# Molecular recognition of ribosomal protein eS24 by a nanobody

The target was eS24, a protein of the small ribosomal subunit, from Nanoarchaeota. Its site combined strands bearing charged and hydrophobic side chains with neighboring loops and helices.

Target sequence: MEINIINREKNELFNREELVVKIDHKNEATPKRDDIKSKVAAMVGKDDKLVVVRKIITEYGKQSSKAYINVYDDQNLLLKLEPKHILKRNKIIQ

Starting nanobody: EVQLQESGGGLVQAGGSLRLSCAASGSTFSDYEFGWYRQAPGKQREVVAVINEVGITGYVDSVKGRFTISRDNAKNTVYLQMNSLKPEDTAVYYCNVKHIYYYFRDEWGKGTLVTVSS

The predicted pose of the binder on its target:
Amino acid sequence: MEINIINREKNELFNREELVVKIDHKNEATPKRDDIKSKVAAMVGKDDKLVVVRKIITEYGKQSSKAYINVYDDQNLLLKLEPKHILKRNKIIQ
Amino acid sequence: EVQLQESGGGLVQAGGSLRLSCAASGSTFSDYEFGWYRQAPGKQREVVAVINEVGITGYVDSVKGRFTISRDNAKNTVYLQMNSLKPEDTAVYYCNVKHIYYYFRDEWGKGTLVTVSS
Repeated sequence: MEINIINREKNELFNREELVVKIDHKNEATPKRDDIKSKVAAMVGKDDKLVVVRKIITEYGKQSSKAYINVYDDQNLLLKLEPKHILKRNKIIQ
Repeated sequence: EVQLQESGGGLVQAGGSLRLSCAASGSTFSDYEFGWYRQAPGKQREVVAVINEVGITGYVDSVKGRFTISRDNAKNTVYLQMNSLKPEDTAVYYCNVKHIYYYFRDEWGKGTLVTVSS
């Protein structure tokens, strides 16, 4: 799969970056959250535990998807701001 | 796609209060983060306050202690309570979704005008 960052904004009030990424997965299975999370973490130079995949939307034809991602500098802030069900989906908590 | 409609603006004297409302429709309200923004004449739009889906808030320093953002998931509505208003708070106020899933064009509404007279 090929991932491109199509939008990247700093949220000063929550002190995080907010990304929209496009994922090209032509002739591949729909990408898994963990694979997106790890690849985006590498792209932005962050520990996986500082990256939260909020939502994945598969686009027309199921050959590409968009993912909405929050990136933090501080895991304590991440744990405070993100809802528990999102933390569980991202394997940050049990 | 979420549809947003601002209301509650008006003319008020300095020191007064107003409560703005942002009615949301067309999507699951409780899954969204929201923000209030404002644009004064001749200035760029600026963020005023944000609220996430669990009710944690953030404010720009110029409004801390005077403005309160809140949400009512049962009414699909976001509020901005504005107290101790100053003439420099005069602006058109907008609400928007912080993480919009579909972003095709500028999705800002018409806003609601707040005028604070001295």

Residues are numbered sequentially along each chain, without an antibody numbering scheme. All structures and binding effects were computed, and none was tested experimentally. Each candidate was compared with the current lead, initially the starting nanobody. Mutations always refer to the binder.

## E53→R/V54→L

In CDR2, E53 formed a salt bridge with target R54, and both E53 and V54 rested against target P83. Predicted binding was weaker after the mutations. No reliable pose emerged, possibly because arginine placed a positive charge opposite another.

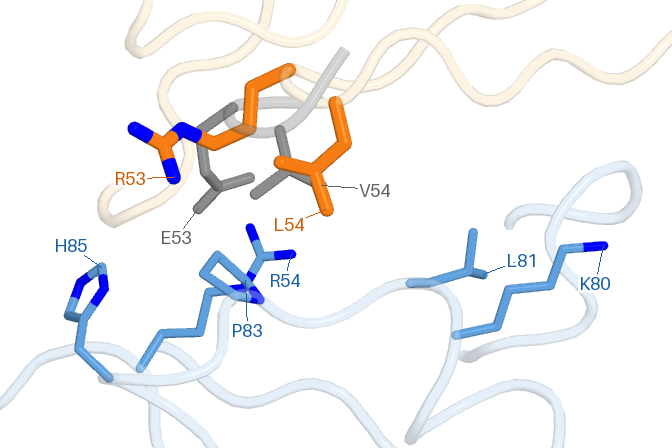
E53→R/V54→L near target R54 and P83, with old side chains gray, new ones orange and target residues blue. In every panel, a dashed line is a polar contact in that particular model; the text counts only contacts that most of the models share.

## I51→W/E53→M/K98→T

Binder I51 grazed target F14, E53 paired with target R54, and K98 in CDR3 grazed target E18. The calculation disfavored this candidate. Its placement was uncertain; losing the acid or accommodating tryptophan could have been responsible.

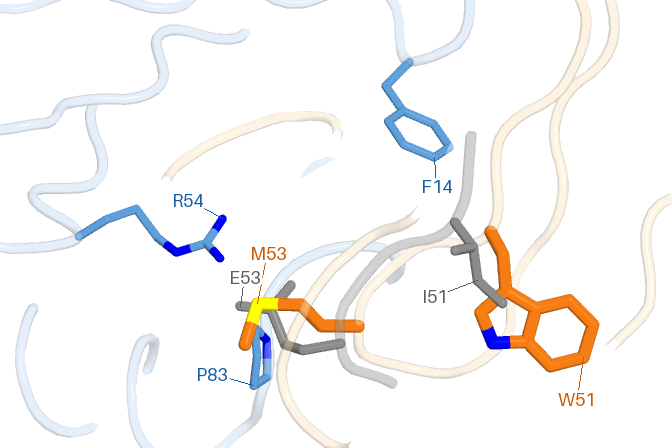
E53→M and I51→W with target F14, R54 and P83.

## Y103→F/F104→E

Neither CDR3 residue had a steady contact with the target. Predicted affinity rose, and the candidate became the current lead.

In a shifted pose, F103 lay against target E18, L19, V20 and Y68, while E104 touched target V20 and hydrogen-bonded to Y68. Binder E33 lost its salt bridge to target R54. The added coverage of the strands probably outweighed such losses, though neither mutation could be credited alone.

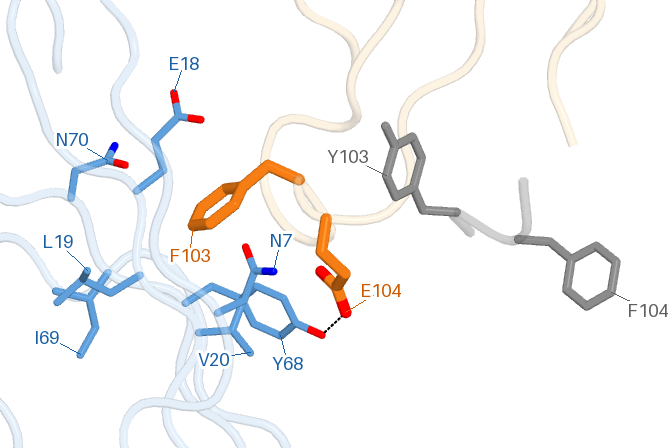
Y103→F/F104→E near target E18, V20 and Y68, with the old binder laid onto the new pose.

## E53→K/I56→K

Binder E53 still paired with target R54, while I56 leaned on the target helix at K80 and L81. Predicted affinity fell sharply. The model gave no dependable pose, plausibly because both lysines faced positive target residues.

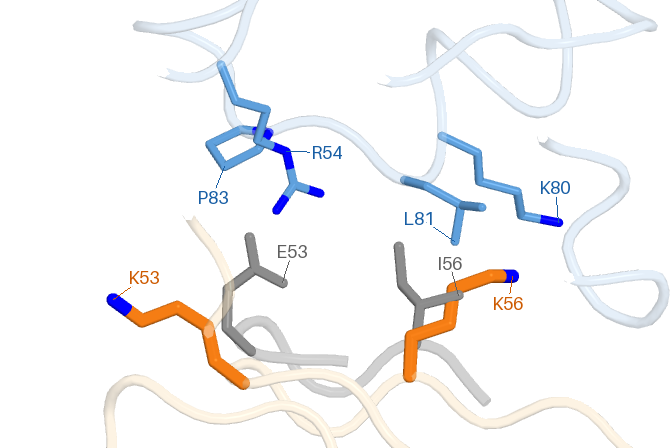
E53→K/I56→K with target R54, K80 and L81.

## E33→Y/V50→L/E53→W

E33 in CDR1 formed a salt bridge with target R16, V50 in CDR2 covered target L13 and F14, and E53 paired with target R54. These mutations were expected to hurt greatly. The binder could not be placed confidently; trading both acids for bulky rings may have cost electrostatic attraction and crowded the interface.

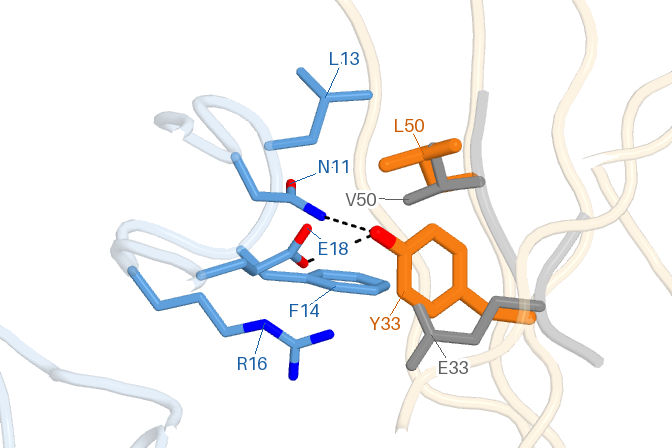
E33→Y and V50→L with target L13, F14 and R16.

## T57→S

T57 in CDR2 only brushed target F14. The calculation favored serine, which was carried forward. S57 made the same marginal contact, so the contacts did not explain the gain.

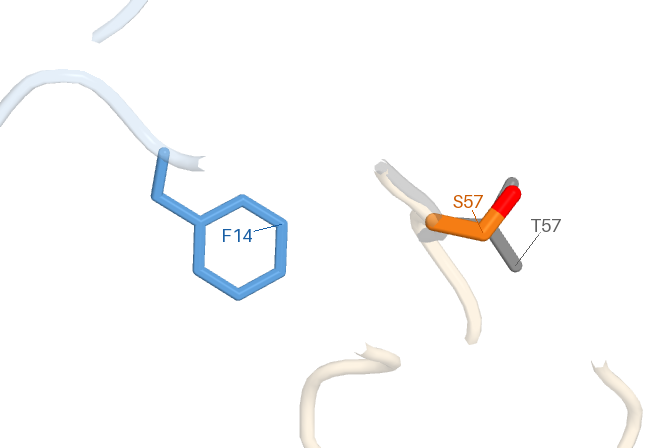
T57→S beside target F14.

## V54→I/I100→V

Binder V54 now only skimmed target L81 and P83, and I100 scarcely reached target R54. Predicted binding was stronger, and both mutations were kept.

I54 and E53 settled against target P83, and F103 reached target I69, while V100 remained peripheral. The extra carbon of isoleucine may have improved the fit against proline, although it was not tested alone.

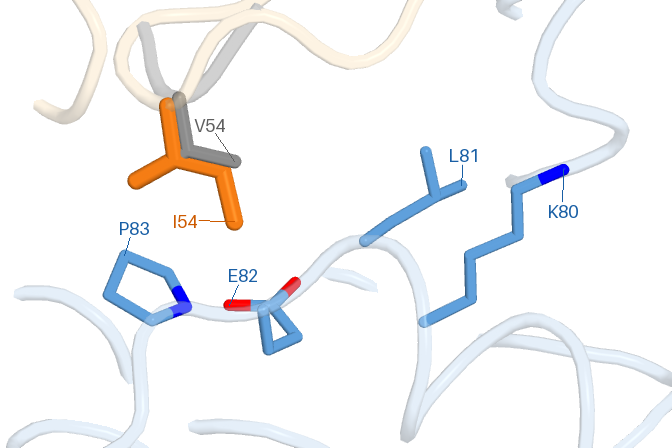
V54→I near target L81 and P83.

## E33→V/V50→Y

Binder E33 paired with target R16 but also lay near the like-charged target E18; V50 contacted target L13 and F14. The pair was strongly disfavored by the calculation.

V33 touched target F14, and Y50 kept the loop contacts while hydrogen-bonding to the backbone of target L13. These additions apparently could not repay the lost salt bridge and reduced CDR3 packing.

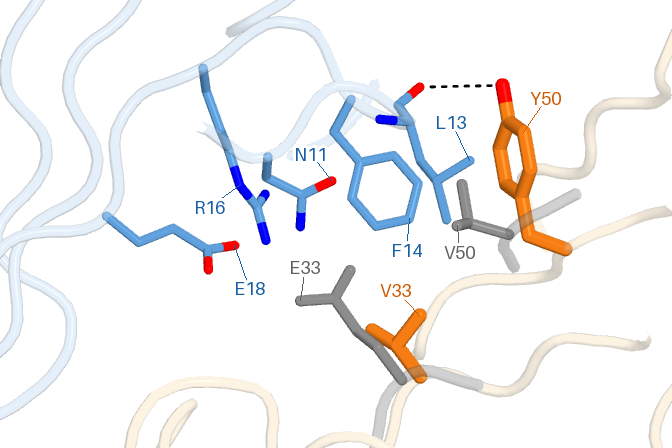
E33→V/V50→Y with target L13, F14, R16 and E18.

## I56→V/S57→T

Binder I56 lay against target K80 and L81, and S57 grazed target F14. Predicted affinity was essentially unchanged, so the current lead stayed. Both replacements preserved those contacts, suggesting that valine was large enough for the helix surface.

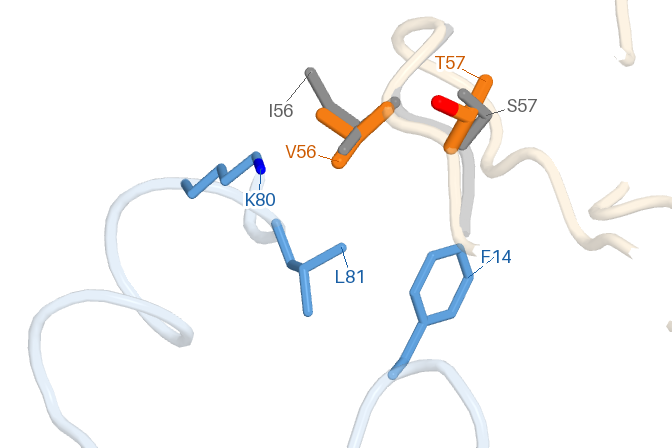
I56→V/S57→T with target F14, K80 and L81.

## E53→Y/Y102→D/F103→G

Binder E53 engaged target R54 and P83, Y102 covered target I57 and Y68, and F103 contacted target E18, L19, Y68 and I69. Predicted binding was far weaker. No trustworthy pose remained, probably reflecting the combined removal of a salt bridge and aromatic packing.

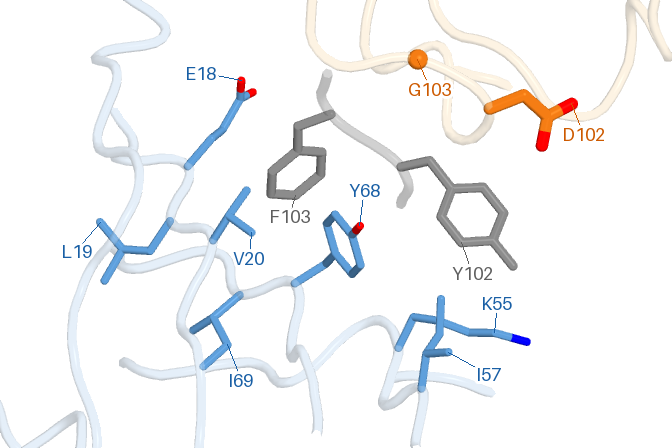
F103→G and Y102→D near target E18, I57 and Y68, with the variant laid onto the earlier pose.

## Y101→S/F103→E

In CDR3, Y101 lay along target R54 and K55, and F103 occupied the patch around target E18 and Y68. Predicted affinity dropped steeply.

The pose moved, neither new residue held a steady contact, and binder Y102 lost its packing. Serine was probably too short, and glutamate may have been repelled by target E18.

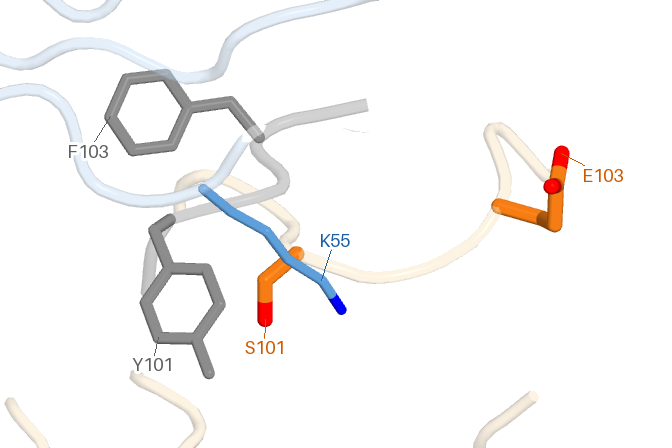
Y101→S/F103→E with target K55, the old binder laid onto the new pose.

## I54→D/F103→V

Binder I54 rested on target P83, while F103 spanned the strands around target L19 and Y68. The calculation heavily disfavored the change.

D54 hardly reached the proline, V103 contacted only target V20, and Y102 again lost its packing. Both sites likely suffered from having less hydrophobic surface to bury.

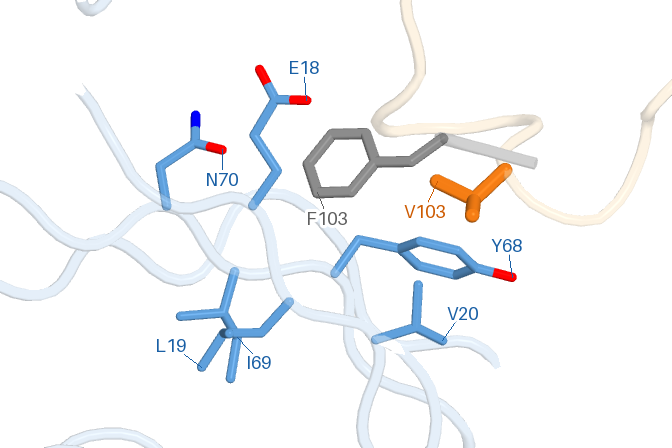
F103→V near target E18, V20 and Y68.

## N52→L/K98→Y/F103→K

Binder N52 touched target F14 and hydrogen-bonded to the backbone of target L81. K98 paired with target E18, beside F103 on the strands. Together, the mutations were expected to hurt considerably.

In an altered pose, L52 contacted target F14 and L81, Y98 hydrogen-bonded to target N11, and K103 paired with target E9. These contacts apparently did not replace the backbone hydrogen bond, original salt bridge and aromatic packing.

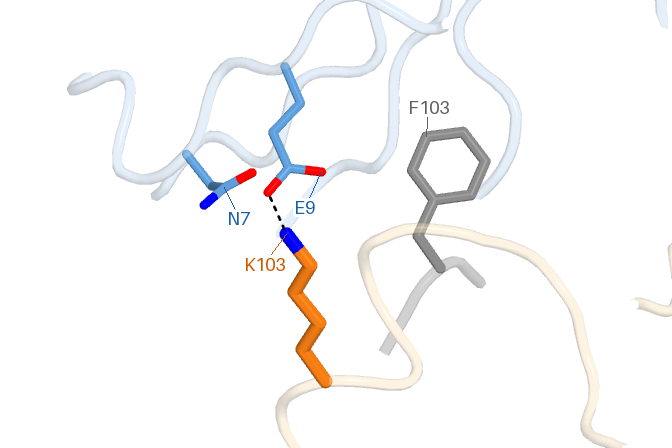
F103→K with target N7 and E9, the old binder laid onto the new pose.

## F34→L/I56→V/Y102→F

F34 in CDR1 had no stable target contact, I56 met target K80 and L81, and Y102 covered target I57 and Y68. Predicted affinity rose, making this the current lead.

L34 stayed off the interface, V56 kept the helix contacts, and F102 additionally reached target K55. Binder E33 gained a hydrogen bond to target N11 and contact with target F14. Because I56→V had appeared in a neutral candidate, the likelier causes were a better-seated ring at 102 or adjustment of CDR1.

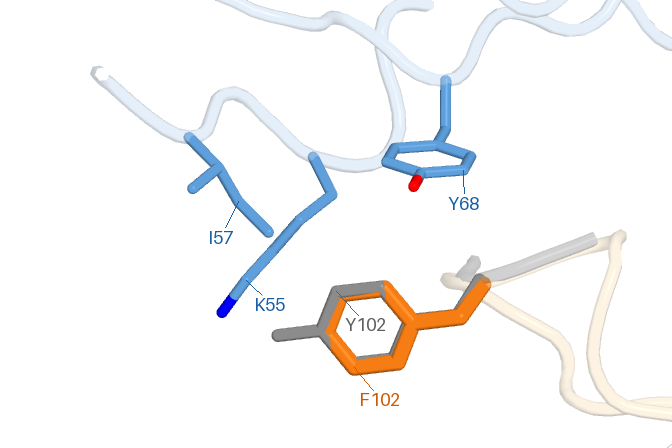
Y102→F with target K55, I57 and Y68.

## G58→Y/F102→L

G58 in CDR2 lay at the edge of target L13 and F14, while F102 contacted target K55, I57 and Y68. This candidate had weaker predicted binding.

Y58 pressed against target L13, but L102 retained only target Y68. Leucine probably could not span the surface covered by the ring.

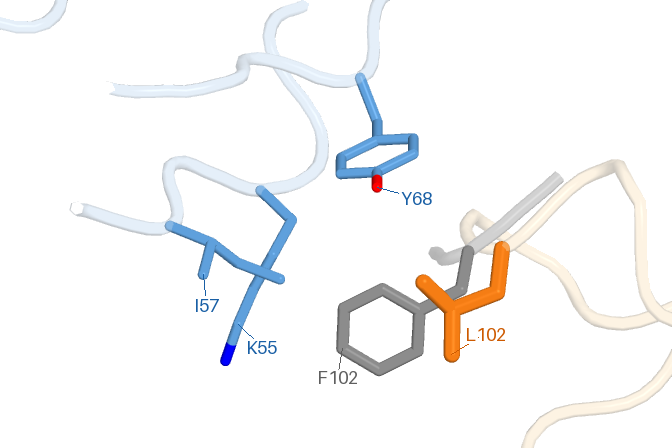
F102→L with target K55, I57 and Y68.

## T28→G/D106→S

Neither T28 in CDR1 nor D106 in CDR3 touched the target consistently. The mutations were expected to help and joined the current lead.

Both positions stayed off the interface, yet K98 gained a salt bridge to target E9, Y101 a hydrogen bond to target H85, and F103 contact with target V20. An indirect effect on loop shape or charge seemed plausible.

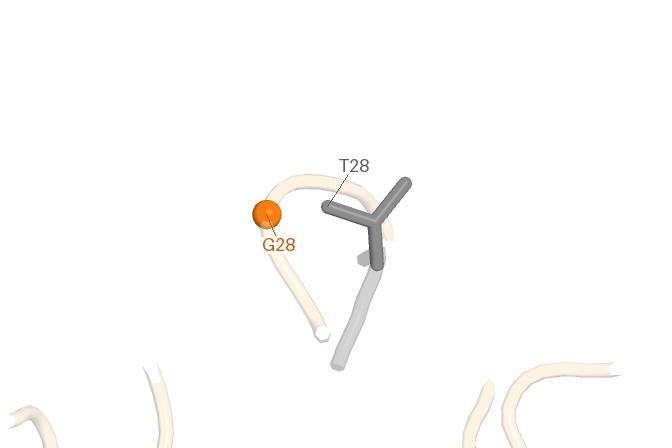
T28→G, with no target residue close enough to be drawn.

## F103→L/E104→R

Binder F103 covered target E18, L19, V20, Y68 and I69, while E104 paired with target K66 and hydrogen-bonded to target Y68. Predicted affinity fell.

L103 kept only target E18, and R104 found no steady partner, although binder R105 paired with target E9. Reduced packing and charge reversal near the target lysine probably both contributed.

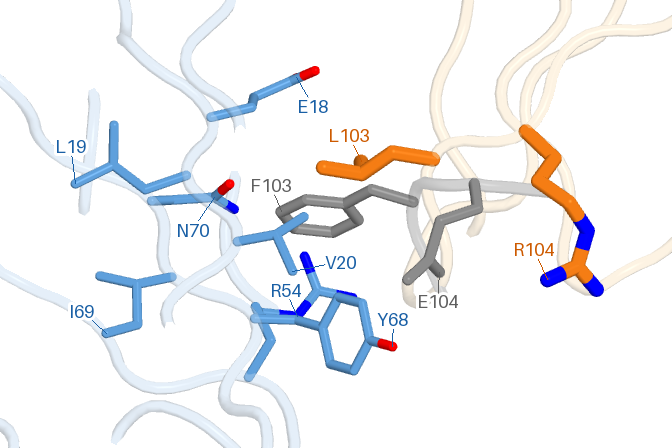
F103→L/E104→R near target E18, V20 and Y68.

## Y59→I/V100→E/F102→Y

Binder Y59 brushed target L13, V100 skimmed target R54, and F102 lay across target K55, I57 and Y68. Predicted binding became much weaker.

I59 and E100 made only glancing contacts, Y102 kept only target Y68, and E33 lost its hold on target N11 and F14. Tyrosine had served at 102 in earlier leads, so the other mutations may have contributed to so large a loss.

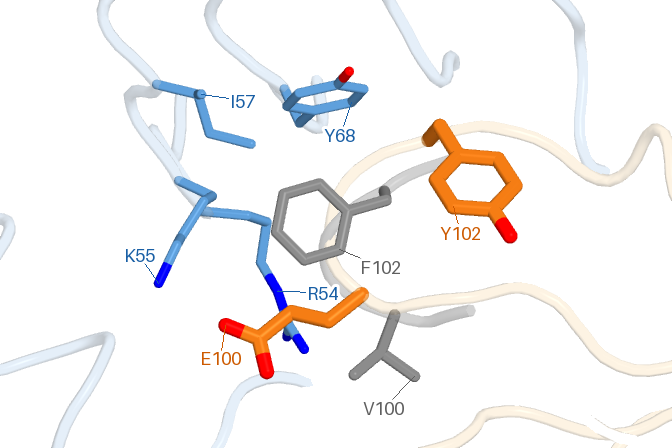
F102→Y and V100→E with target R54, K55, I57 and Y68.

## The resulting design

The best design was the lead established by T28→G/D106→S, which also carried F34→L/V54→I/V56 from I56→V, T57→S, I100→V, Y102→F, Y103→F and F104→E. Its predicted binding was far stronger than that of the starting nanobody, and its interface was modeled with confidence.

Final sequence: EVQLQESGGGLVQAGGSLRLSCAASGSGFSDYELGWYRQAPGKQREVVAVINEIGVSGYVDSVKGRFTISRDNAKNTVYLQMNSLKPEDTAVYYCNVKHVYFFERSEWGKGTLVTVSS

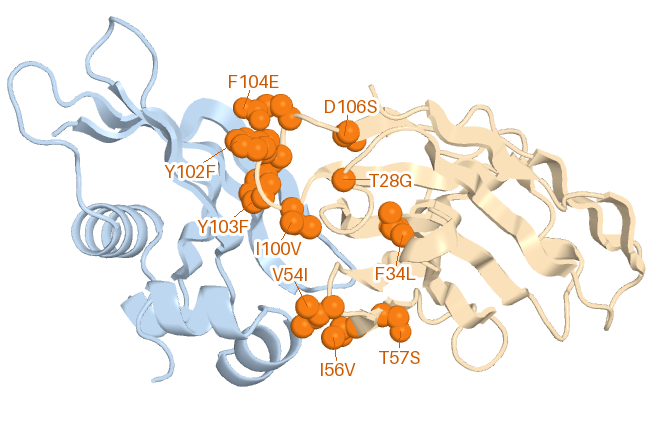
The final complex, with the target pale blue, the binder pale orange and side chains that differ from the start as orange spheres.

## What eS24 wanted from a binder

The predictions favored an aromatic CDR3 stretch, Y101, F102 and F103, across the target strands. Complementary charges surrounded it: binder E33 with target R16, E53 with target R54, K98 with target E9 and E18, and E104 with target K66.

Aliphatic side chains suited the remaining surface, with framework V47 and CDR2 V50 at the target loop around L13, I54 on target P83, and valine or isoleucine at 56 against target K80 and L81. Binder N52 supplied a hydrogen bond to the target backbone.

The calculation disfavored candidates that replaced the acids at 33, 53 or 104 or removed rings at 101–103, even when new contacts appeared. Those mutations always came with others, so their individual costs remained inferred.